The target is a type II secretion system protein GspE N-terminal domain-containing protein from a Candidatus Melainabacteria bacterium.

Target sequence: MTEIDDNDTSDSVRLAELLTEAGYISQKDIDEAMQIGKETGMRVGRVLIVSGWLSENQLVAAVKAQTLVNNGKISRGAAVRALKIADEKELSFDSALQKMTATRLQALVKVDTRS

Starting nanobody, numbered sequentially along the chain: QVQLVESGGGSVQPGGSLRLSCVVSGYTSSVAYVGWFRQVPGKGLEWVSGINLSSGTTYYADSVKGRFTISQDNAKNTVYLQMNSLKPEDTAMYYCAALGRTSGSSPRKLYWGKGTQVTVSS

The two are predicted to dock like this:
Amino acid sequence: MTEIDDNDTSDSVRLAELLTEAGYISQKDIDEAMQIGKETGMRVGRVLIVSGWLSENQLVAAVKAQTLVNNGKISRGAAVRALKIADEKELSFDSALQKMTATRLQALVKVDTRS
Amino acid sequence: QVQLVESGGGSVQPGGSLRLSCVVSGYTSSVAYVGWFRQVPGKGLEWVSGINLSSGTTYYADSVKGRFTISQDNAKNTVYLQMNSLKPEDTAMYYCAALGRTSGSSPRKLYWGKGTQVTVSS
């Protein structure tokens, strides 16, 4: 049984799910934003930005992550981890993903040099 | 508790200008954002422009960029939409709406004005 692979799927992931799983916004606030979207006709991402509930950098990162997950380029779990790093370190999503990759490669280099 | 009153609508020829006003009253410190929306009969609402009242950041739909300017006068609790180079396609009922601030787990409120008509025709 592969824990990480259970979250690694080609299934579509919704933007709201990535935002809440990454801790960018609470489920309560995302539900309210979706209701406002219904009433106004605005996409939920726009509601979050104009209200100031989400930064532009956070939205750009989440949209990029969603695209890559839905295109099968990265797992949902990897996307959530990269989103958390991007927010914590104030990095772009791409930089956060590269940091994850670089950390993994450094660990592999350490094993090789010790053998 | 938040109330919004639009004014400044009217009839104008193509290429003309109008300035809409949205006066915000009530719990105005609880308002995070004011936006302008427009509706043509038989069609859905279209977001036009908005402003975050804390940061002063302005937002525009692509269809109005370069022609419309949103601004605020905090002393008068008023948000303005300056509409230049008006086109017949801009004809609509224009509404302002206010979105309340997030305060942790507090519910947000969406408040609407009554609308003001803008008509652009020869």
């Amino acid at each position: 049984m592969t824990e990480i692979d259970d979250n690694d799927t080609s299934d579509s992931v919704r933007l709201a799910e990535l935002l809440t799983e990454a801790g960018y916004i609470s489920q309560k606030d995302i539900d309210e934003a979706m209701q406002i979207g219904k009433e106004t006709g605005m996409r939920v991402g726009r509601v979050l930005i104009v209200s100031g509930w989400l930064s532009e950098n956070q939205l750009v990162a989440a949209v990029k992550a969603q695209t890559l997950v839905n295109n099968g380029k990265i797992s949902r779990g990897a996307a959530v981890r990269a989103l958390k790093i991007a927010d914590e370190k104030e990095l772009s999503f791409d930089s956060a993903l590269q940091k994850m990759t670089a950390t993994r490669l450094q660990a592999l280099v350490k094993v090789d040099t010790r053998s | 508790q938040v109330q919004l009153v639009e004014s400044g609508g009217g009839s104008v020829q193509p290429g003309g200008s109008l300035r809409l006003s949205c006066v915000v009253s009530g719990y105005t410190s609880s308002v995070a954002y004011v936006g302008w929306f427009r509706q043509v009969p038989g069609k859905g609402l279209e977001w036009v422009s908005g402003i975050n009242l804390s940061s002063g950041t302005t937002y525009y739909a692509d269809s109005v960029k370069g022609r419309f300017t949103i601004s605020q006068d905090n002393a008068k609790n008023t948000v303005y939409l300056q509409m230049n180079s008006l086109k017949p396609e801009d004809t609509a009922m224009y509404y302002c709406a206010a979105l309340g601030r997030t305060s942790g787990s507090s519910p947000r409120k969406l408040y609407w004005g009554k609308g003001t008509q803008v008509t652009v025709s020869s």

Every structure and every verdict on binding here comes from computation, and none has been measured.

## Step 1: G100P + T102I + S105G + S106D

All four substitutions fall in CDR3. Binder T102 rests against target W53, which G100 only grazes, while S105 brushes target K28 and S106 brushes K28 and E32.

Predicted affinity decreases sharply, and no reliable complex emerges. Proline may restrict the loop, or aspartate may be repelled by target E32, but neither effect can be separated from the others.

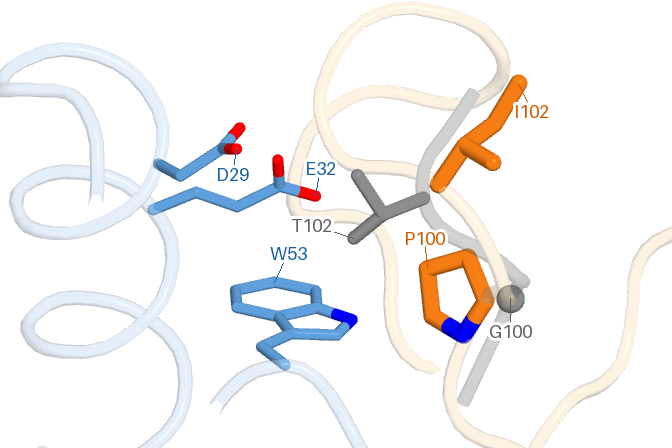
T102I and G100P laid onto the baseline pose near target D29, E32 and W53, with old side chains gray, new ones orange and target residues blue. Dashes in these pictures mark polar contacts in a single prediction; the description keeps to bonds found in a majority of the models.

## Step 2: Y59Q

In CDR2, the ring of binder Y59 lies against I49 and V50, two hydrophobic residues on a target helix.

The result is a large decrease in predicted affinity, with no dependable pose. Glutamine is smaller and more polar, so the starting design may rely on the cover that tyrosine gives this patch.

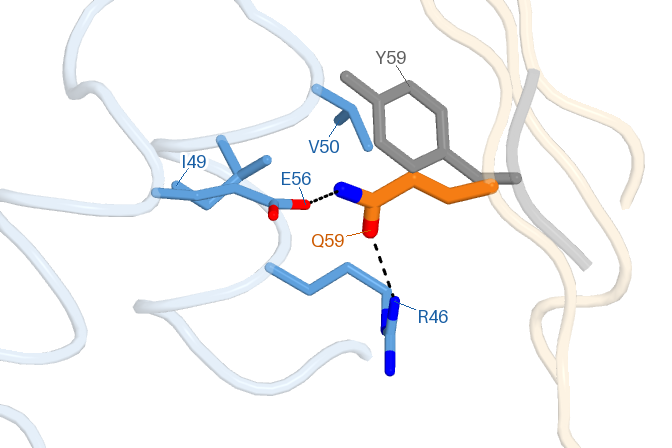
Y59Q beside target R46, I49, V50 and E56.

## Step 3: P107L

Binder P107, in CDR3, makes only glancing contact with target E32.

With leucine there, predicted affinity decreases. L107 does pack against E32, but a hydrocarbon side chain offers a carboxylate no polar partner, which may make the closer contact unprofitable.

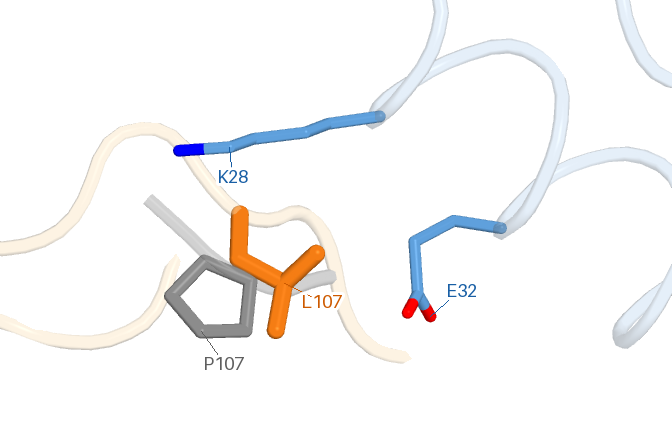
P107L near target K28 and E32.

## Step 4: Y33L + Y59N + G104S + P107G

Binder Y33, in CDR1, sits against target V50, and Y59 covers I49 and V50. In CDR3, G104 has no lasting contact and P107 skims target E32.

Predicted affinity decreases steeply, and the nanobody cannot be placed with confidence. Removing both rings from V50 is a plausible cause, although the CDR3 substitutions could contribute.

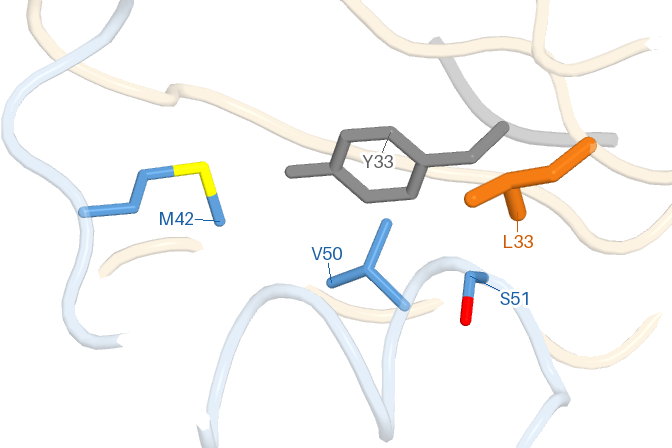
Y33L among target M42, V50 and S51.

## Step 5: T102I

This substitution from step 1 now comes alone, at the CDR3 threonine that leans on target W53.

It decreases predicted affinity. I102 keeps no consistent contact, and binder L110 loses target T40, although R108 picks up S51. Isoleucine might seem a good partner for tryptophan, but the loop appears to sit better with the smaller, polar threonine.

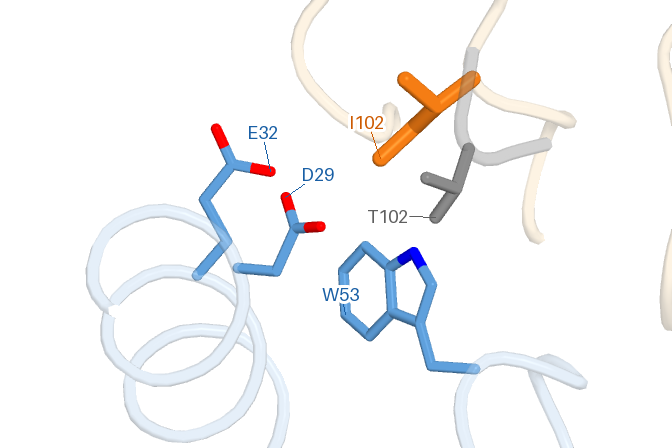
T102I near target D29, E32 and W53.

## Step 6: N52Q + L99I

Binder N52, in CDR2, hydrogen-bonds to the backbone of target V50. L99, in CDR3, packs against target I36 and S51.

Predicted affinity increases, and the pair enters the baseline. The longer Q52 bonds to the backbone of both I49 and V50 and packs on V50, while I99 keeps I36. Binder Y33 gains target M42, L110 gains I36, and the G100 backbone bonds to W53, though Y59 loses I49. Extra reach and a reshaped hydrophobic contact could both help, but their shares are unknown.

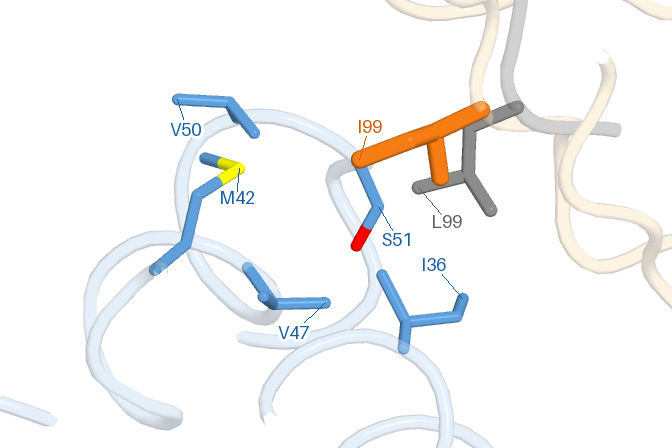
L99I surrounded by target I36, M42, V47, V50 and S51.

## Step 7: Y59H + G100R + R101V + L110V

Binder Y59 now rests on target V50. In CDR3, G100 bonds to target W53 through its backbone, R101 grazes W53, and L110 spans I36, E39 and T40 along one helix.

Together these substitutions decrease predicted affinity. V110 retains all three partners, V101 packs on S51 and W53, and binder K109 reaches I36. However, H59 only skims R46 and V50, and both R100 and T102 lose W53. The disrupted hold on that tryptophan may outweigh the gains.

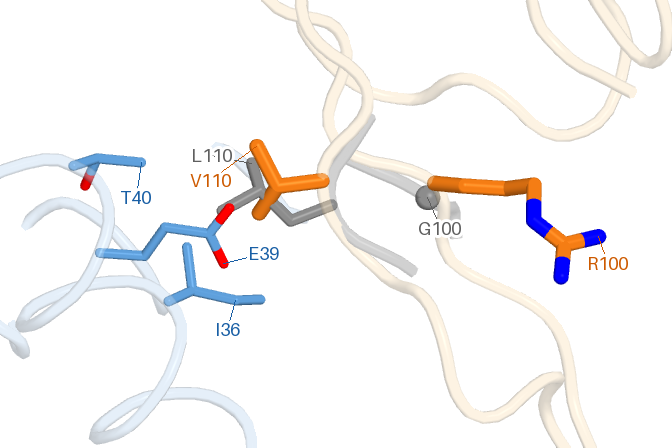
L110V and G100R, with target I36, E39 and T40.

## Step 8: Y59Q + G100T + S105T + P107S

Binder Y59 again starts against target V50, and G100 with its backbone bond to W53. Neither S105 nor P107 touches the target consistently.

An increase in predicted affinity makes this the baseline. T100 preserves the W53 bond, S107 brushes target E32, and binder I99 gains S51. T105 stays clear of the target, Q59 merely grazes R46 and V50, and Q52 loses both backbone bonds. These contacts do not readily explain the gain. Y59Q, costly alone in step 2, is accommodated here, so its effect seems to depend on the surrounding sequence.

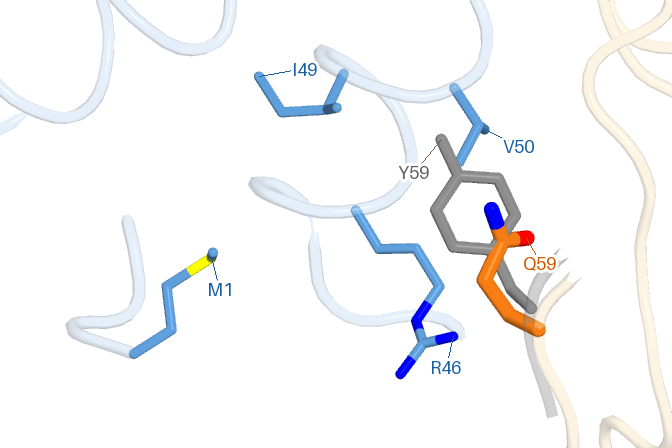
Y59Q with target M1, R46, I49 and V50.

## Step 9: L110I

Binder L110 lies across target I36, E39 and T40, and this substitution only moves the branch in its side chain.

Predicted affinity decreases. I110 holds I36 alone, while binder framework residue L45 loses T40 and I99 loses I36. Branching near the backbone is not enough to explain this, since valine kept all three contacts in step 7. The particular shape of isoleucine probably fits less well.

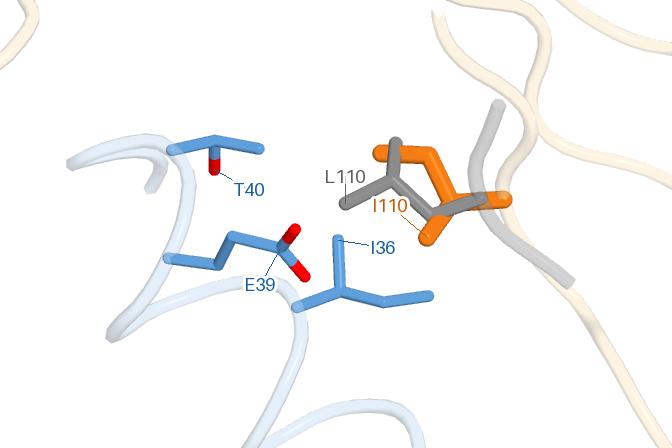
L110I against target I36, E39 and T40.

## Step 10: S107H

Binder S107 sits at the edge of the interface, in light contact with target E32.

Predicted affinity is essentially unchanged, so the baseline keeps serine. H107 makes no persistent contact, binder K109 gains E32, and L45 loses T40. Histidine may be tolerated because it stays away from the target.

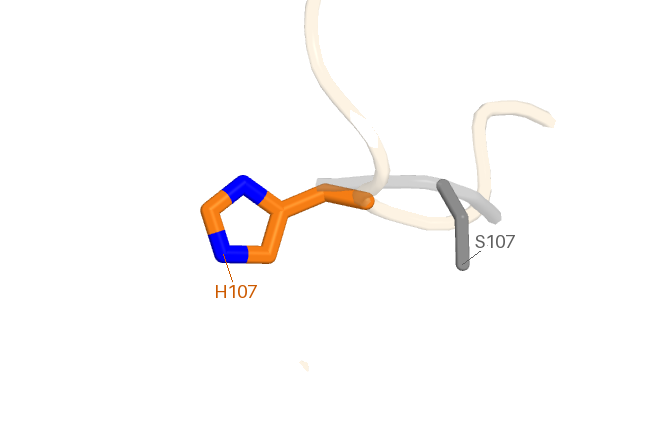
S107H, with no target residue near enough to be drawn.

## Step 11: Y33F + Q59Y + I99L + S106G

Two of these substitutions restore starting residues. Binder Y33 covers target M42 and V50, Q59 grazes R46 and V50, I99 contacts I36, M42 and S51, and S106 has no regular partner.

There is a large decrease in predicted affinity. F33 keeps both contacts, Y59 packs on V50, and Q52 regains its bond to the I49 backbone, but L99 retains only S51. Thinner packing at 99 could be responsible, as could the missing hydroxyl at 33 or a looser loop with G106.

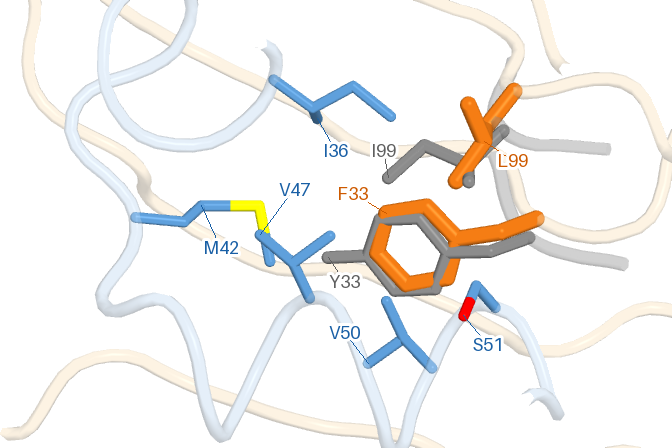
I99L and Y33F near target I36, M42, V47, V50 and S51.

## Step 12: I99F

Binder I99 sits between target I36, M42 and S51, and phenylalanine puts a larger hydrophobic group there.

Predicted affinity decreases drastically, leaving no credible pose. The space probably cannot take a rigid aromatic ring, however suitable its hydrophobic character.

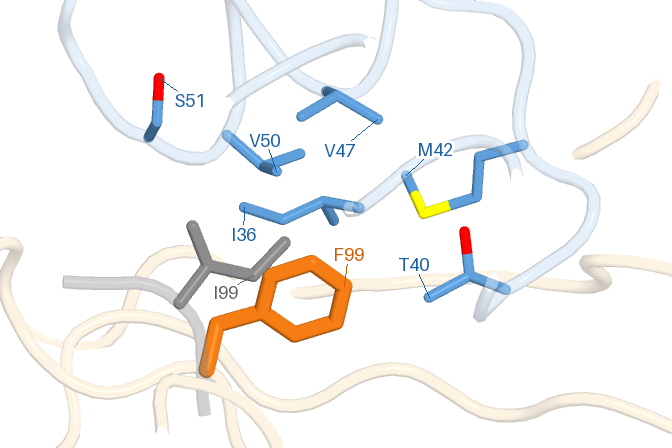
I99F amid target I36, T40, M42, V47, V50 and S51.

## Step 13: A32L

In CDR1, binder A32 rests its methyl group against target S51 at the end of a helix.

Leucine increases predicted affinity and joins the baseline. L32 still packs on S51, while binder I99 loses target I36. With no new partner for L32, the likeliest explanation is that its larger side chain fills the space beside S51 more completely.

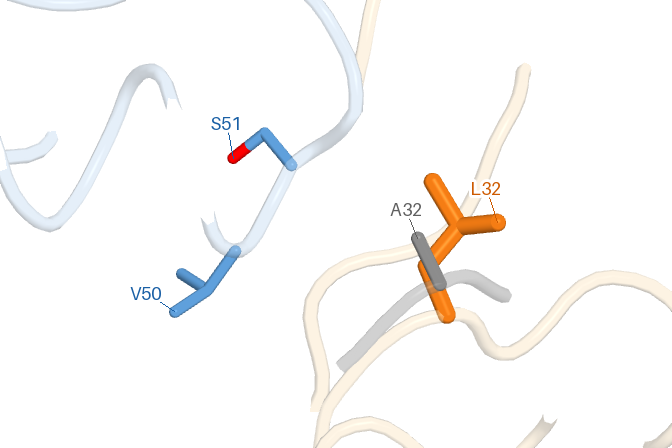
A32L beside target V50 and S51.

## Step 14: Y33F + Q59I + S107E + R108S

In this baseline, binder Y33 covers target M42 and V50, Q59 brushes V50, and S107 hydrogen-bonds to K28 and E32. R108 packs on target S51 and W53, bonds to the S51 backbone, and uses its own backbone to bond to E32.

Predicted affinity decreases greatly. E107 only grazes its former partners, F33 loses M42, and binder S106 loses bonds to target D29 and W53. S108 bonds to E32 and keeps W53, but gives up S51. I59 packing on V50 and scattered other gains do not compensate. Adding a negative charge and removing a positive one near target D29 and E32 may unsettle this polar network.

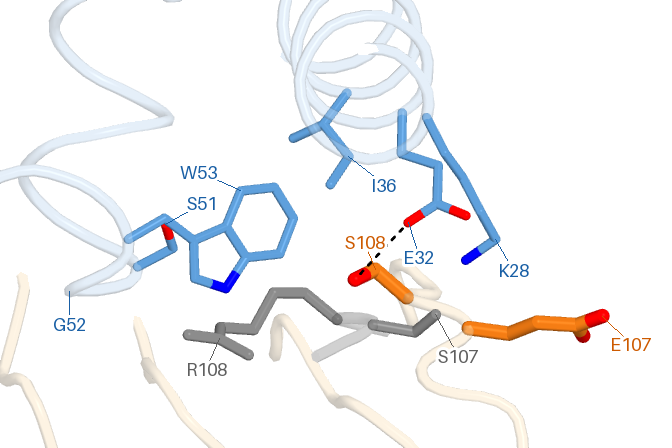
R108S and S107E with target K28, E32, I36, S51, G52 and W53.

## Step 15: L32W

Binder L32, which packs against target S51, gives way to the largest side chain.

This time predicted affinity decreases. W32 hydrogen-bonds to the backbone of target V50 and S51 and packs on S51 and G52, but binder I99 loses S51. The indole may gain its contacts at the expense of the neighbouring CDR3 fit.

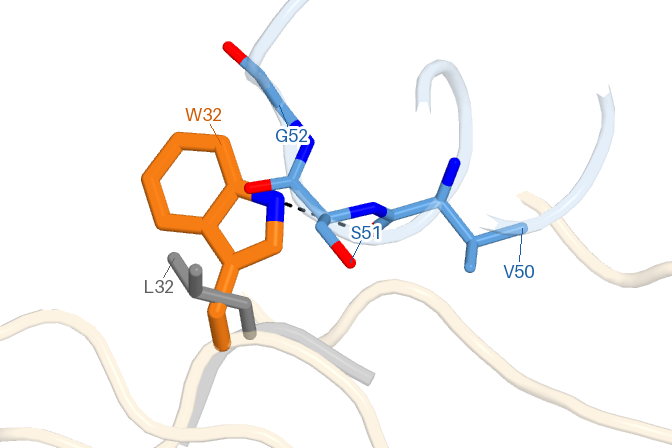
L32W next to target V50, S51 and G52.

## Step 16: L32V + Y33Q + S106L + S107T

Binder L32 and Y33 cover target S51, M42 and V50. S106 hydrogen-bonds to target D29 and, through its backbone, to W53, while S107 bonds to K28 and E32.

No trustworthy complex forms, and the decrease in predicted affinity is large. The substitutions reduce hydrophobic bulk in CDR1 and remove the hydroxyl facing D29, so either region could be at fault.

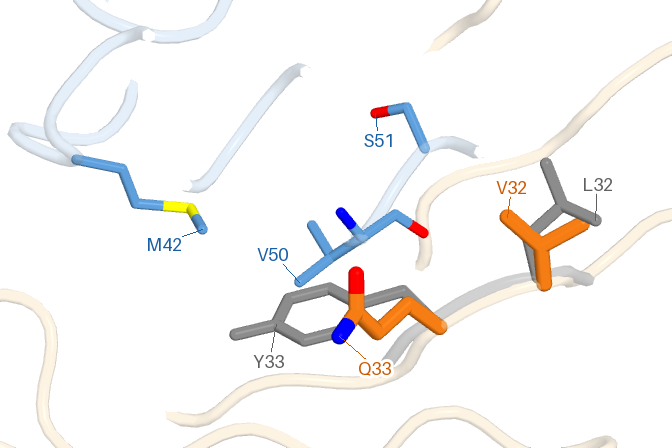
Y33Q and L32V laid onto the baseline pose near target M42, V50 and S51.

## Step 17: I99P

Binder I99, near the start of CDR3, now packs only against target S51.

Proline decreases predicted affinity severely, and the pose becomes uncertain. It has less reach, lacks a backbone NH and constrains the chain, so it may disturb both local packing and the path of the loop.

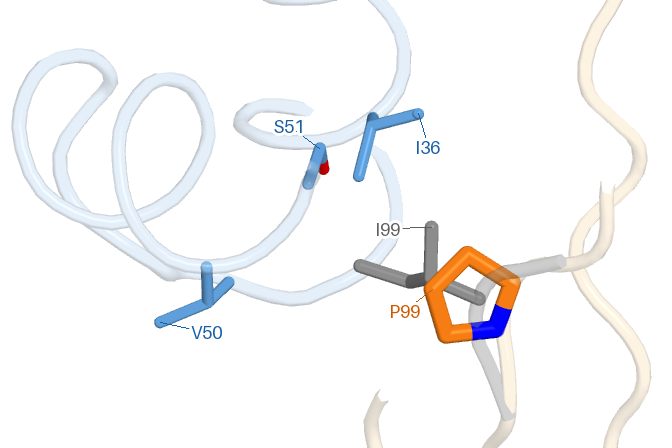
I99P laid onto the baseline pose near target I36, V50 and S51.

## Step 18: Y33F + I99T + R108V + L110Y

Binder Y33 contacts target M42 and V50, and I99 contacts S51. R108 engages target E32, S51 and W53, while L110 lies on E39 and T40.

Predicted affinity decreases by a wide margin, with no convincing pose. Valine lacks arginine's reach, threonine adds polarity and tyrosine adds bulk at 110, but the loss cannot be assigned to any one substitution.

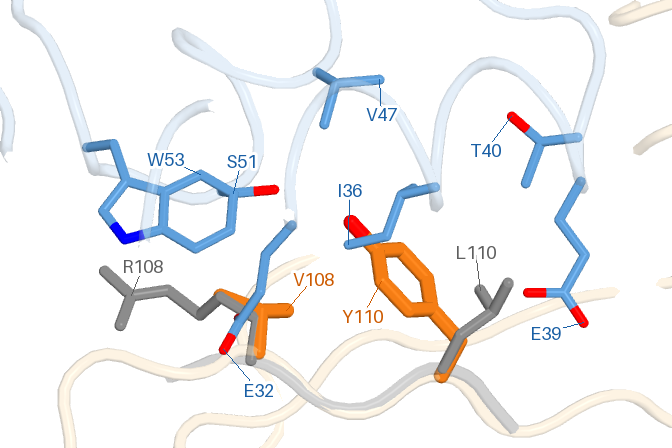
R108V and L110Y laid onto the baseline pose with target E32, I36, E39, T40, V47, S51 and W53.

## The final design

The best design is the baseline from step 13, carrying A32L + N52Q + Y59Q + L99I + G100T + S105T + P107S. Its interface is modelled with confidence, and its predicted affinity is far above that of the start.

Final sequence: QVQLVESGGGSVQPGGSLRLSCVVSGYTSSVLYVGWFRQVPGKGLEWVSGIQLSSGTTQYADSVKGRFTISQDNAKNTVYLQMNSLKPEDTAMYYCAAITRTSGTSSRKLYWGKGTQVTVSS

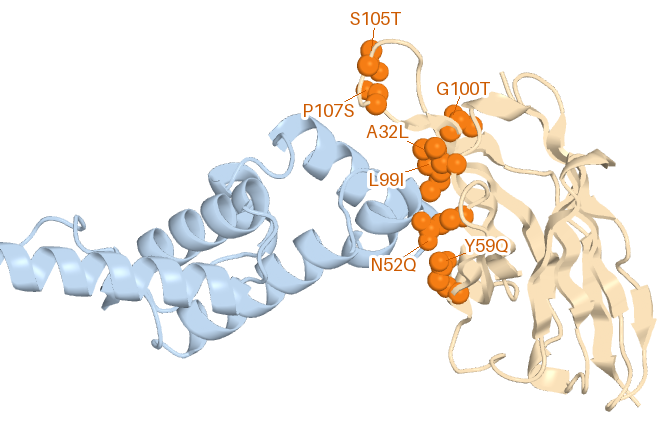
The final complex, with the target pale blue, the binder pale orange and side chains that differ from the start shown as orange spheres.

## What the target wants

The predictions favor hydrophobic cover over target T40, M42, V50 and S51. Binder framework residues F37, L45, W47 and W112 cover T40, M42 and R46, though none was varied. Y33 and Q52 meet V50, and every variant replacing Y33 fares much worse, always alongside other substitutions.

Medium aliphatic side chains are favored at three binder positions: leucine at 32, isoleucine at 99, and leucine at 110 against target E39 and T40. Position 59 depends on context.

At target K28, D29 and E32, the favored design offers hydrogen bonds from small polar S106 and S107, while the long R108 links E32 to S51 and W53. Histidine is also tolerated at 107 in the step 8 baseline.

The single substitutions argue against tryptophan at 32, phenylalanine or proline at 99, isoleucine at 102 or 110, and leucine at 107. Acidic residues at 106 or 107 also look unfavorable, on the weaker evidence of combined substitutions. Throughout, the predictions favor a side chain that fits with its neighbours over one that simply touches more of the target.